The binder, a nanobody, covers a helix face and the neighboring strands of a transcriptional regulator from Chromatiaceae. The helix offers mostly aromatic and aliphatic side chains, and the strands offer backbone for hydrogen bonding.

Target sequence: MNRTAVIRVERGRDAALSDLRARFLMAWKTGNYQGEVFVFESPKALFQVLTPERWELIECLHGVGALDAAALAAALRREGQYVDADCQALLEAGLIERDGVGRWCVPFAEIRADFALRGAA

Starting nanobody: QVQLQESGGGLVQAGGSLTLSCAVSGLILLNYIIGWFRQAPGKEREFVAAILWFVGSTYYTDSVKGRFTISRDNAKNTVFLQMNSLKPEDTAVYYCAAGRFRGFGPGTNPEEYNYWGQGTQVTVSS

The two are predicted to dock like this:
């Protein structure tokens, strides 16, 4: 099954909340996969989790496939302690996972970021 | 760092009530299902109830329907399990668990949950 992720920034607007609630409720009631949604409270909160280095880490795993910690650090040409910290942060956000043998992997075939600045109508 | 902290367990007579609490820190709960599981001595950990945090939808195992209620307090990032009409067979260690909502209905399998509390003992005397 191809998993997909959509990253959203929620700013407390009722219309955006209604759409997101309907989507979650549909998935819950029907059991039909609707993709996974990752909600951040602001662009600042999003970028604190998804730094440029962490996005590069995701791109590496997505492109190469699952890697253990040492192989990932080598592929990124980064110090292991910093790569380990980034992996933990991304694991906590849910954007990477461990596979059945403990390697890091990106479980999503597609990750889409979907947020906007809106002017007055 | 993610932490789940259960509280509210104890000893109660059959027919009595308890409220369990689970305080969650380190997670943005909008994307999570919070579940309660229990484990009696010599038995496997079994599903009790779950709540999809964002919309508040709930699901219960058949043996607790009508007796147990799961709820949440958004402001405190806390989930509650109100247990009424308790029976001796409800005696167990109760665990709070958090699993990311993966676009399906409730996860009754413990393997679908990423984070677990340490558990709180509930003992129901006859």
């Amino acid at each position: 099954m191809n998993r997909t992720a959509v990253i959203r920034v929620e700013r407390g607007r009722d219309a955006a909340l209604s759409d997101l609630r309907a989507r979650f409720l549909m998935a819950w009631k029907t059991g039909n996969y609707q993709g996974e949604v990752f909600v951040f409270e602001s662009p600042k909160a999003l970028f604190q989790v998804l730094t440029p280095e962490r996005w590069e880490l995701i791109e590496c795993l997505h492109g190469v496939g699952a890697l253990d910690a040492a192989a990932l650090a080598a592929a990124l040409r980064r110090e292991g302690q910093y790569v380990d910290a980034d992996c933990q942060a991304l694991l906590e956000a849910g954007l990477i996972e461990r596979d059945g043998v403990g390697r890091w992997c990106v479980p999503f075939a597609e990750i889409r970021a979907d947020f906007a600045l809106r002017g007055a109508a | 760092q993610v932490q789940l902290q259960e509280s509210g367990g104890g000893l109660v007579q059959a027919g009595g009530s308890l409220t369990l609490s689970c305080a969650v820190s380190g997670l943005i709960l909008l994307n999570y299902i919070i579940g309660w599981f229990r484990q009696a001595p010599g038995k496997e950990r079994e599903f009790v109830a779950a709540i999809l945090w964002f919309v508040g939808s709930t699901y219960y195992t058949d043996s607790v329907k009508g007796r147990f209620t799961i709820s949440r307090d958004n402001a405190k990032n806390t989930v509650f399990l109100q247990m009424n009409s308790l029976k001796p067979e409800d005696t167990a260690v109760y665990y709070c668990a958090a699993g990311r909502f993966r676009g399906f209905g409730p996860g009754t399998n413990p393997e679908e949950y990423n984070y677990w509390g340490q558990g709180t003992q509930v003992t129901v005397s006859s």

All structures and binding effects here are computed, not measured, and may be mistaken. Numbering is sequential along each chain rather than by an antibody scheme. Each variant is made from the baseline, the best design so far.

## Variant 1: G103R, G105R, P106R

Three CDR3 residues become arginine. G103 and G105 lie lightly against the target around A27 and the following loop, and P106 rests on target W28. Predicted affinity goes down, and the changes are dropped. No reliable pose emerges; three long, charged side chains may crowd this turn.

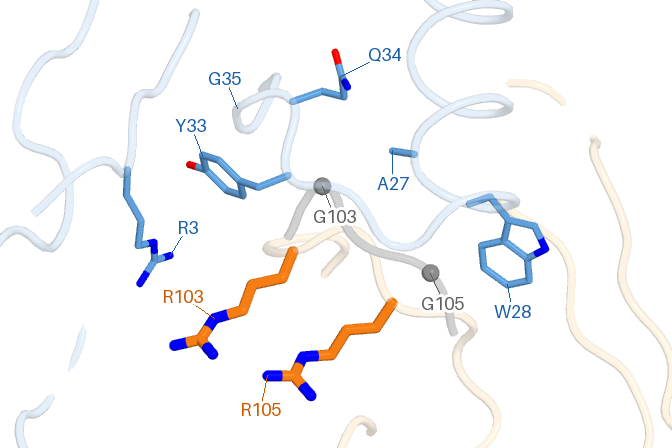
G103R and G105R near target A27, W28 and Y33, with old side chains gray, new ones orange and target residues blue. These views use one predicted model apiece and draw its polar contacts as dashes; the description keeps to bonds found in a majority of the models.

## Variant 2: N31D, G103L

In CDR1, N31 hydrogen-bonds to the backbone of target V39, while G103 skims target N32 through E36. The pair greatly weakens modelled binding, and the binder cannot be placed with confidence. An aspartate side chain cannot donate a hydrogen bond, and leucine may lack room, but their effects are not separated.

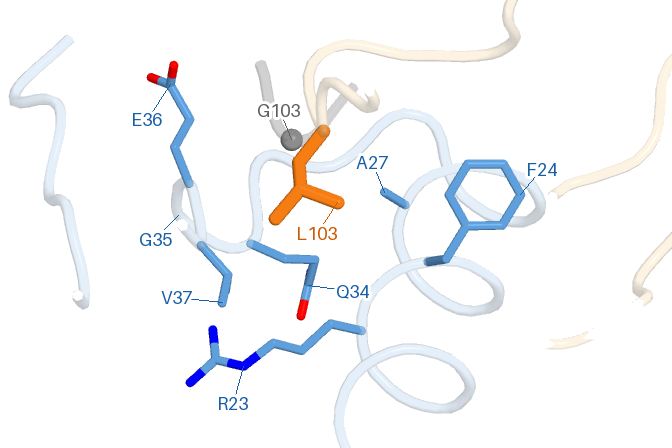
G103L beside target A27, Q34, G35 and E36.

## Variant 3: F101D

CDR3's F101, which sits against target F24 and A27 on the helix, becomes aspartate. If tested, the variant is expected to come out far ahead, so it becomes the baseline.

D101 still touches target F24. Binder L30 and N31 gain packing against target E41 and V39 respectively, and binder R100 leaves target F38 and hydrogen-bonds to the E92 backbone. With no salt bridge to D101 here, the smaller side chain may simply let the loops settle better.

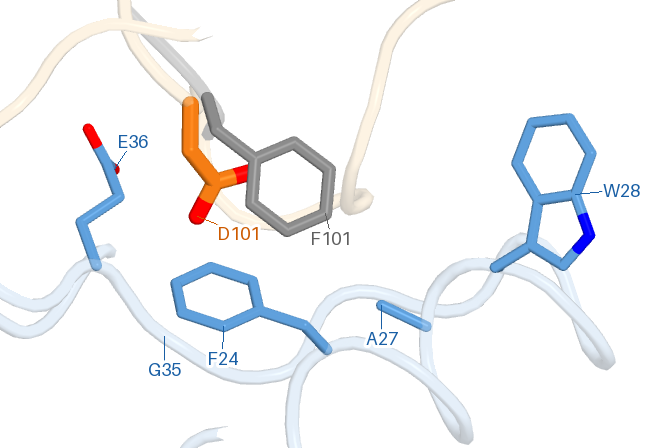
F101D beside target F24, A27 and W28.

## Variant 4: F104A, G105A

In CDR3, F104 lies against target M1, N32 and Y33, and G105 grazes F24 and A27. The double alanine variant shows sharply reduced predicted binding. A104 retains only target Y33, A105 brushes G31, and binder R100 loses its bond to E92. Lost ring surface, lost glycine flexibility or both could be responsible.

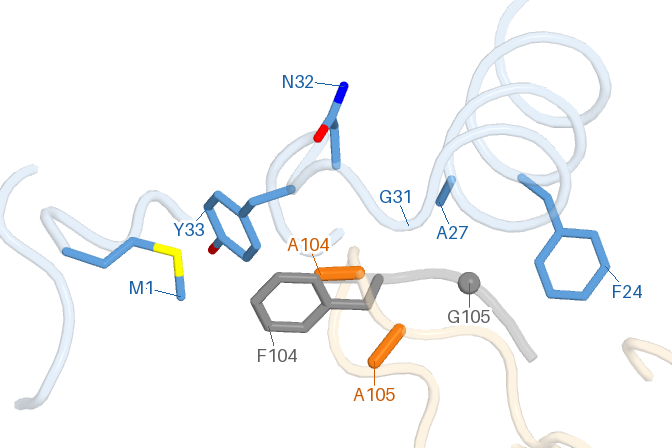
F104A and G105A near target M1, G31, N32 and Y33.

## Variant 5: N31F

Phenylalanine replaces N31, which contacts target F38 and V39 and bonds to the V39 backbone. As I read the prediction, this is a large loss for binding. No dependable pose remains. The strand probably needs a small polar partner, and the ring adds bulk while removing the hydrogen bond.

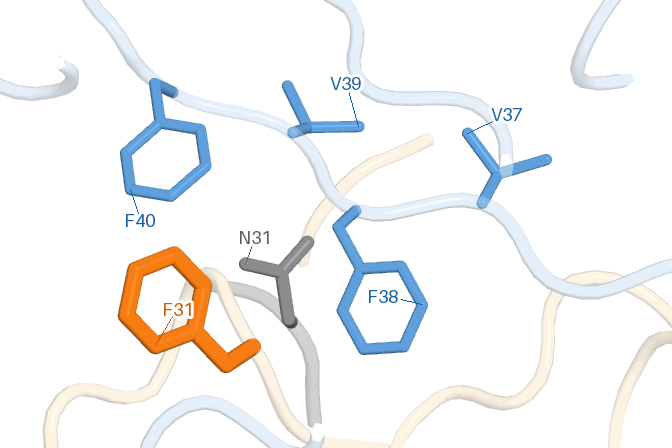
N31F laid onto the earlier design's pose, beside target V37 through F40.

## Variant 6: Y32D, L52P, F104Y

CDR1's Y32 just reaches target E92, CDR2's L52 meets F24, and F104 covers M1, N32 and Y33. With these changes, the binder is a weaker predicted hit than the baseline.

P52 and Y104 keep the same partners, while D32 has no stable one. Contacts appear along the helix, but binder L30 loses target F40 and E41, and N31 loses its bond to V39. A loosened CDR1 is a plausible cause.

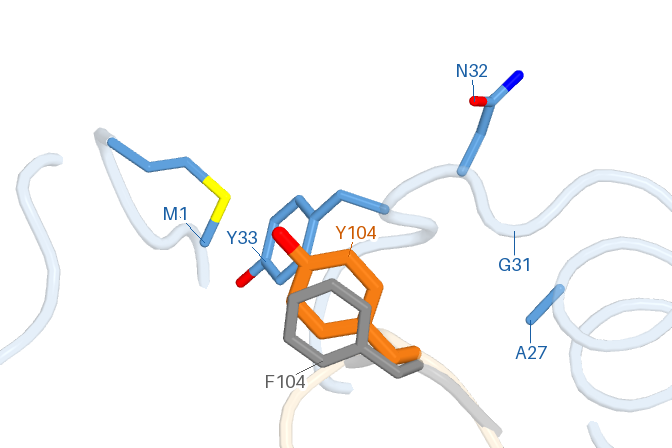
F104Y beside target M1, N32 and Y33.

## Variant 7: F104Y

This time the only change is a hydroxyl on F104, the ring facing target M1, N32 and Y33. Predicted affinity stays about the same, and the baseline stands. Y104 keeps target N32 and Y33, so either ring seems to suit this loop. That points to Y32D, L52P or the combination for the previous loss.

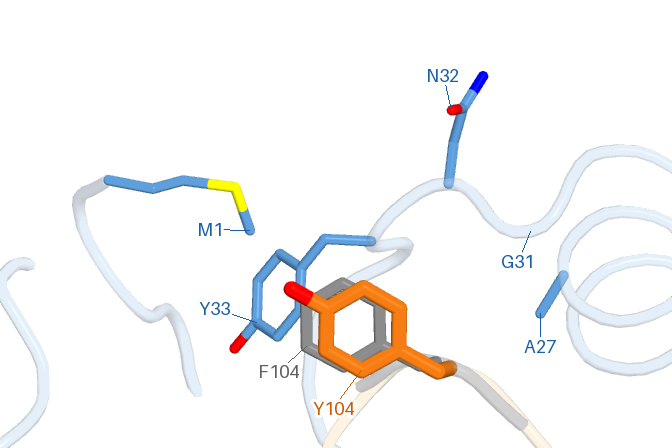
F104Y alone, with target M1, G31, N32 and Y33.

## Variant 8: S57G, G103R

CDR2's S57 is marginally in contact with target R21, and G103 shares a backbone hydrogen bond with target Q34. The changes severely weaken computed binding, leaving no trustworthy pose. Each replacement of G103 has accompanied a loss, which suggests that this close backbone approach leaves little space for a side chain.

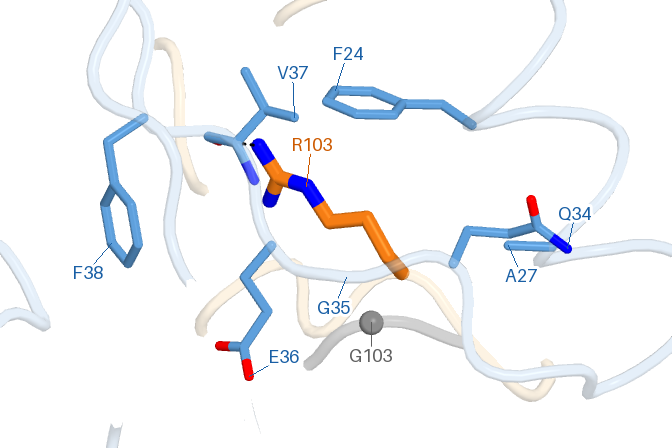
G103R among target Q34, G35, E36 and V37.

## Variant 9: F54W

Tryptophan replaces CDR2's F54, which contacts target E10, G12, L17 and V39. In a test, it is expected to come out about level with the baseline, and it is not kept. W54 trades target G12 for L20, while binder framework residue F47 loses W28. The larger ring appears to fit without adding much.

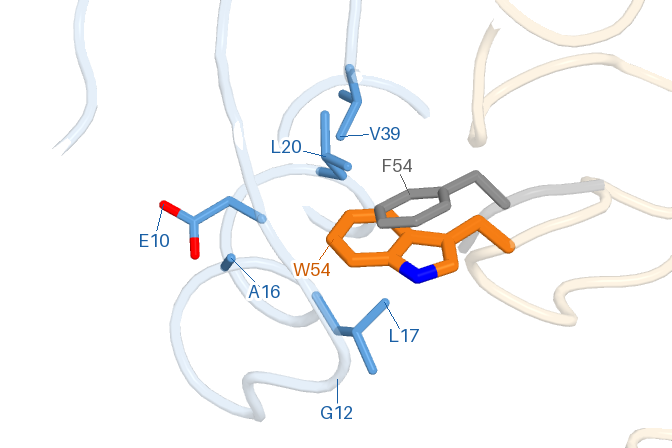
F54W near target E10, L17, L20 and V39.

## Variant 10: L52Y, F54T, D101Y

L52 and D101 both touch target F24, and F54 spans the patch around L17 and V39. The variant shows greatly reduced predicted binding.

Both tyrosines reach target F24, but T54 keeps only V39 and the pose shifts. Binder N31 loses its hold on V39, and R100 pairs with target E97 while nearing the like-charged R3. Extra bulk at the helix and the missing ring at 54 may both contribute.

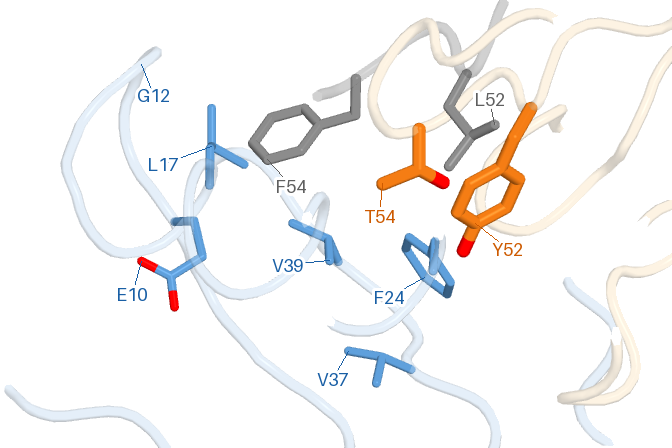
F54T and L52Y near target L17, F24 and V39.

## Variant 11: L30G, G105R

CDR1's L30 lies across target V39, F40 and E41, while G105 only skirts the helix. I read the computed result as a heavy loss for binding.

R105 contacts target W28 and bonds to its backbone, but G30 merely brushes F38, and binder N31 lets go of V39. The new helix contacts apparently cannot make up for a weaker grip on the strand.

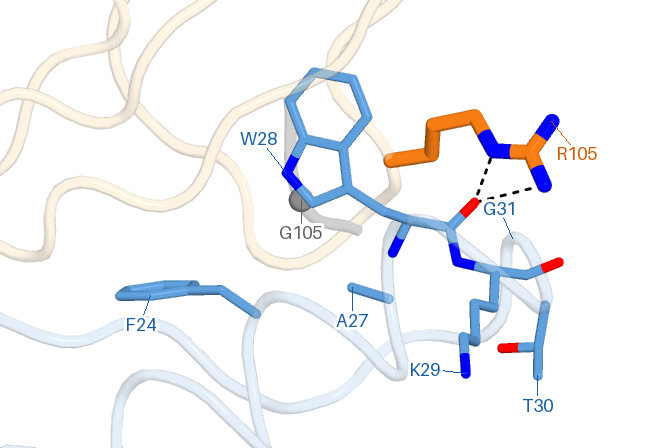
G105R beside target A27, W28 and G31.

## Variant 12: D101F, R102Y

D101 touches target F24, and its CDR3 neighbor R102 forms a salt bridge with target E97 close to the positive R3. With both made aromatic, the binder is a far weaker predicted hit. Its pose is unresolved. Undoing F101D probably explains part of the drop, and removing the salt bridge may add to it.

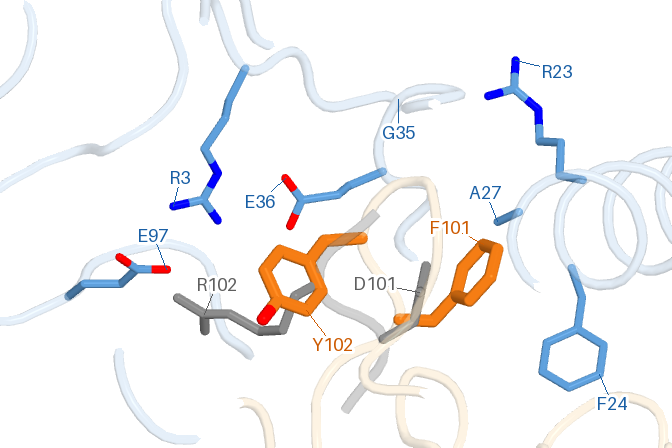
D101F and R102Y near target R3, F24 and E97.

## Variant 13: S57D, F104Y, P106F

S57 grazes target R21, F104 meets M1, N32 and Y33, and P106 rests on W28. Predicted affinity goes up, and all three changes enter the baseline.

D57 forms a salt bridge with target R21, Y104 holds N32 and Y33, and F106 spans F24 and W28. Binder I33 also reaches F24, while R100 swaps target E92 for E36. Since F104Y alone makes little difference, the charge pair and wider aromatic packing are the likelier contributors.

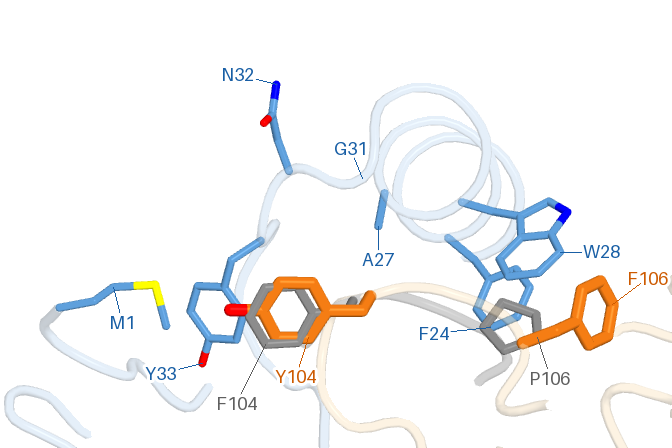
F104Y and P106F beside target F24, W28, N32 and Y33.

## Variant 14: T108I, Y115W

These CDR3 positions are peripheral, with T108 just reaching target W28 and Y115 just reaching E92. The pair strengthens modelled binding and is carried forward.

Both new side chains remain marginal contacts. Binder R100 regains the target E92 backbone, leaving the like-charged R3 and its salt bridge with E36. The benefit may be indirect, as the changed residues' own contacts do not explain it.

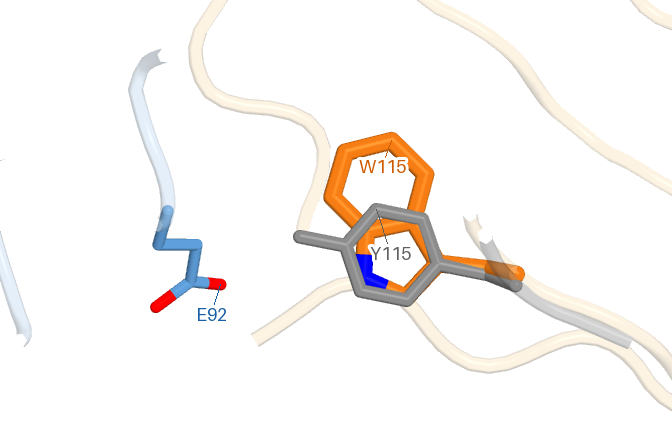
Y115W beside target E92.

## Variant 15: F106P

F106, lying against target F24 and W28, returns to proline. If tested, this variant is expected to fall behind the baseline, so F106 stays. P106 keeps only W28, and gains elsewhere, including a salt bridge from binder D101 to target R23, do not compensate. This single change supports the value of a ring reaching both target aromatics.

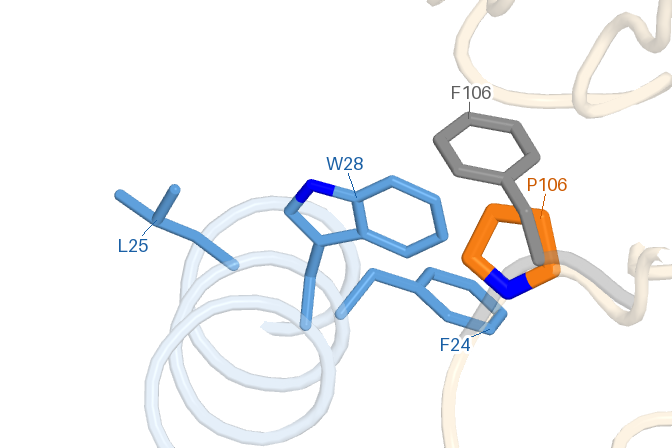
F106P beside target F24, L25 and W28.

## What the predictions favor

The best design is variant 14, carrying S57D, F101D, F104Y, P106F, T108I and Y115W. Its predicted binding is far better than the starting nanobody's, and its interface is modelled with confidence.

Final sequence: QVQLQESGGGLVQAGGSLTLSCAVSGLILLNYIIGWFRQAPGKEREFVAAILWFVGDTYYTDSVKGRFTISRDNAKNTVFLQMNSLKPEDTAVYYCAAGRDRGYGFGINPEEYNWWGQGTQVTVSS

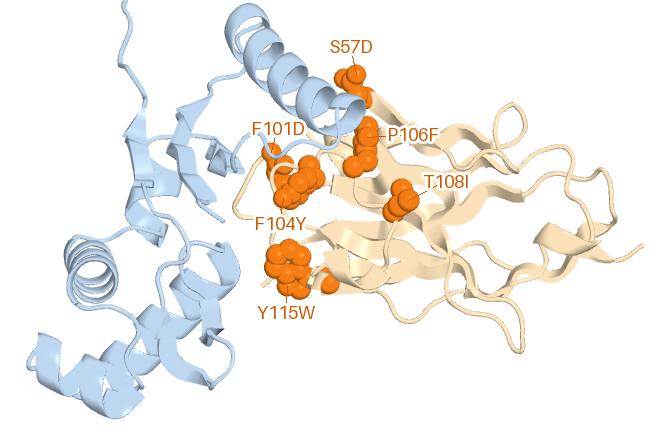
The final complex, with the target pale blue, the binder pale orange and side chains that differ from the start as orange spheres.

Along the target strand around V39, the predictions favor a hydrophobic side chain at binder position 30 and asparagine at 31 to bond with the backbone. Along the helix, they favor aspartate over phenylalanine at 101, and phenylalanine over proline at 106 to cover target F24 and W28. Either tested aromatic serves at 54, against target L17, and at 104, against target Y33.

An acid at 57 facing target R21, glycine at 103 beside target Q34, and the I108 and W115 pair are also favored, though only on evidence from combined changes. The predictions argue against bulk at 31, 101 or 103, against trimming the side chains at 30, 54 or 104, and against gaining helix contacts at the expense of CDR1's hold on the strand.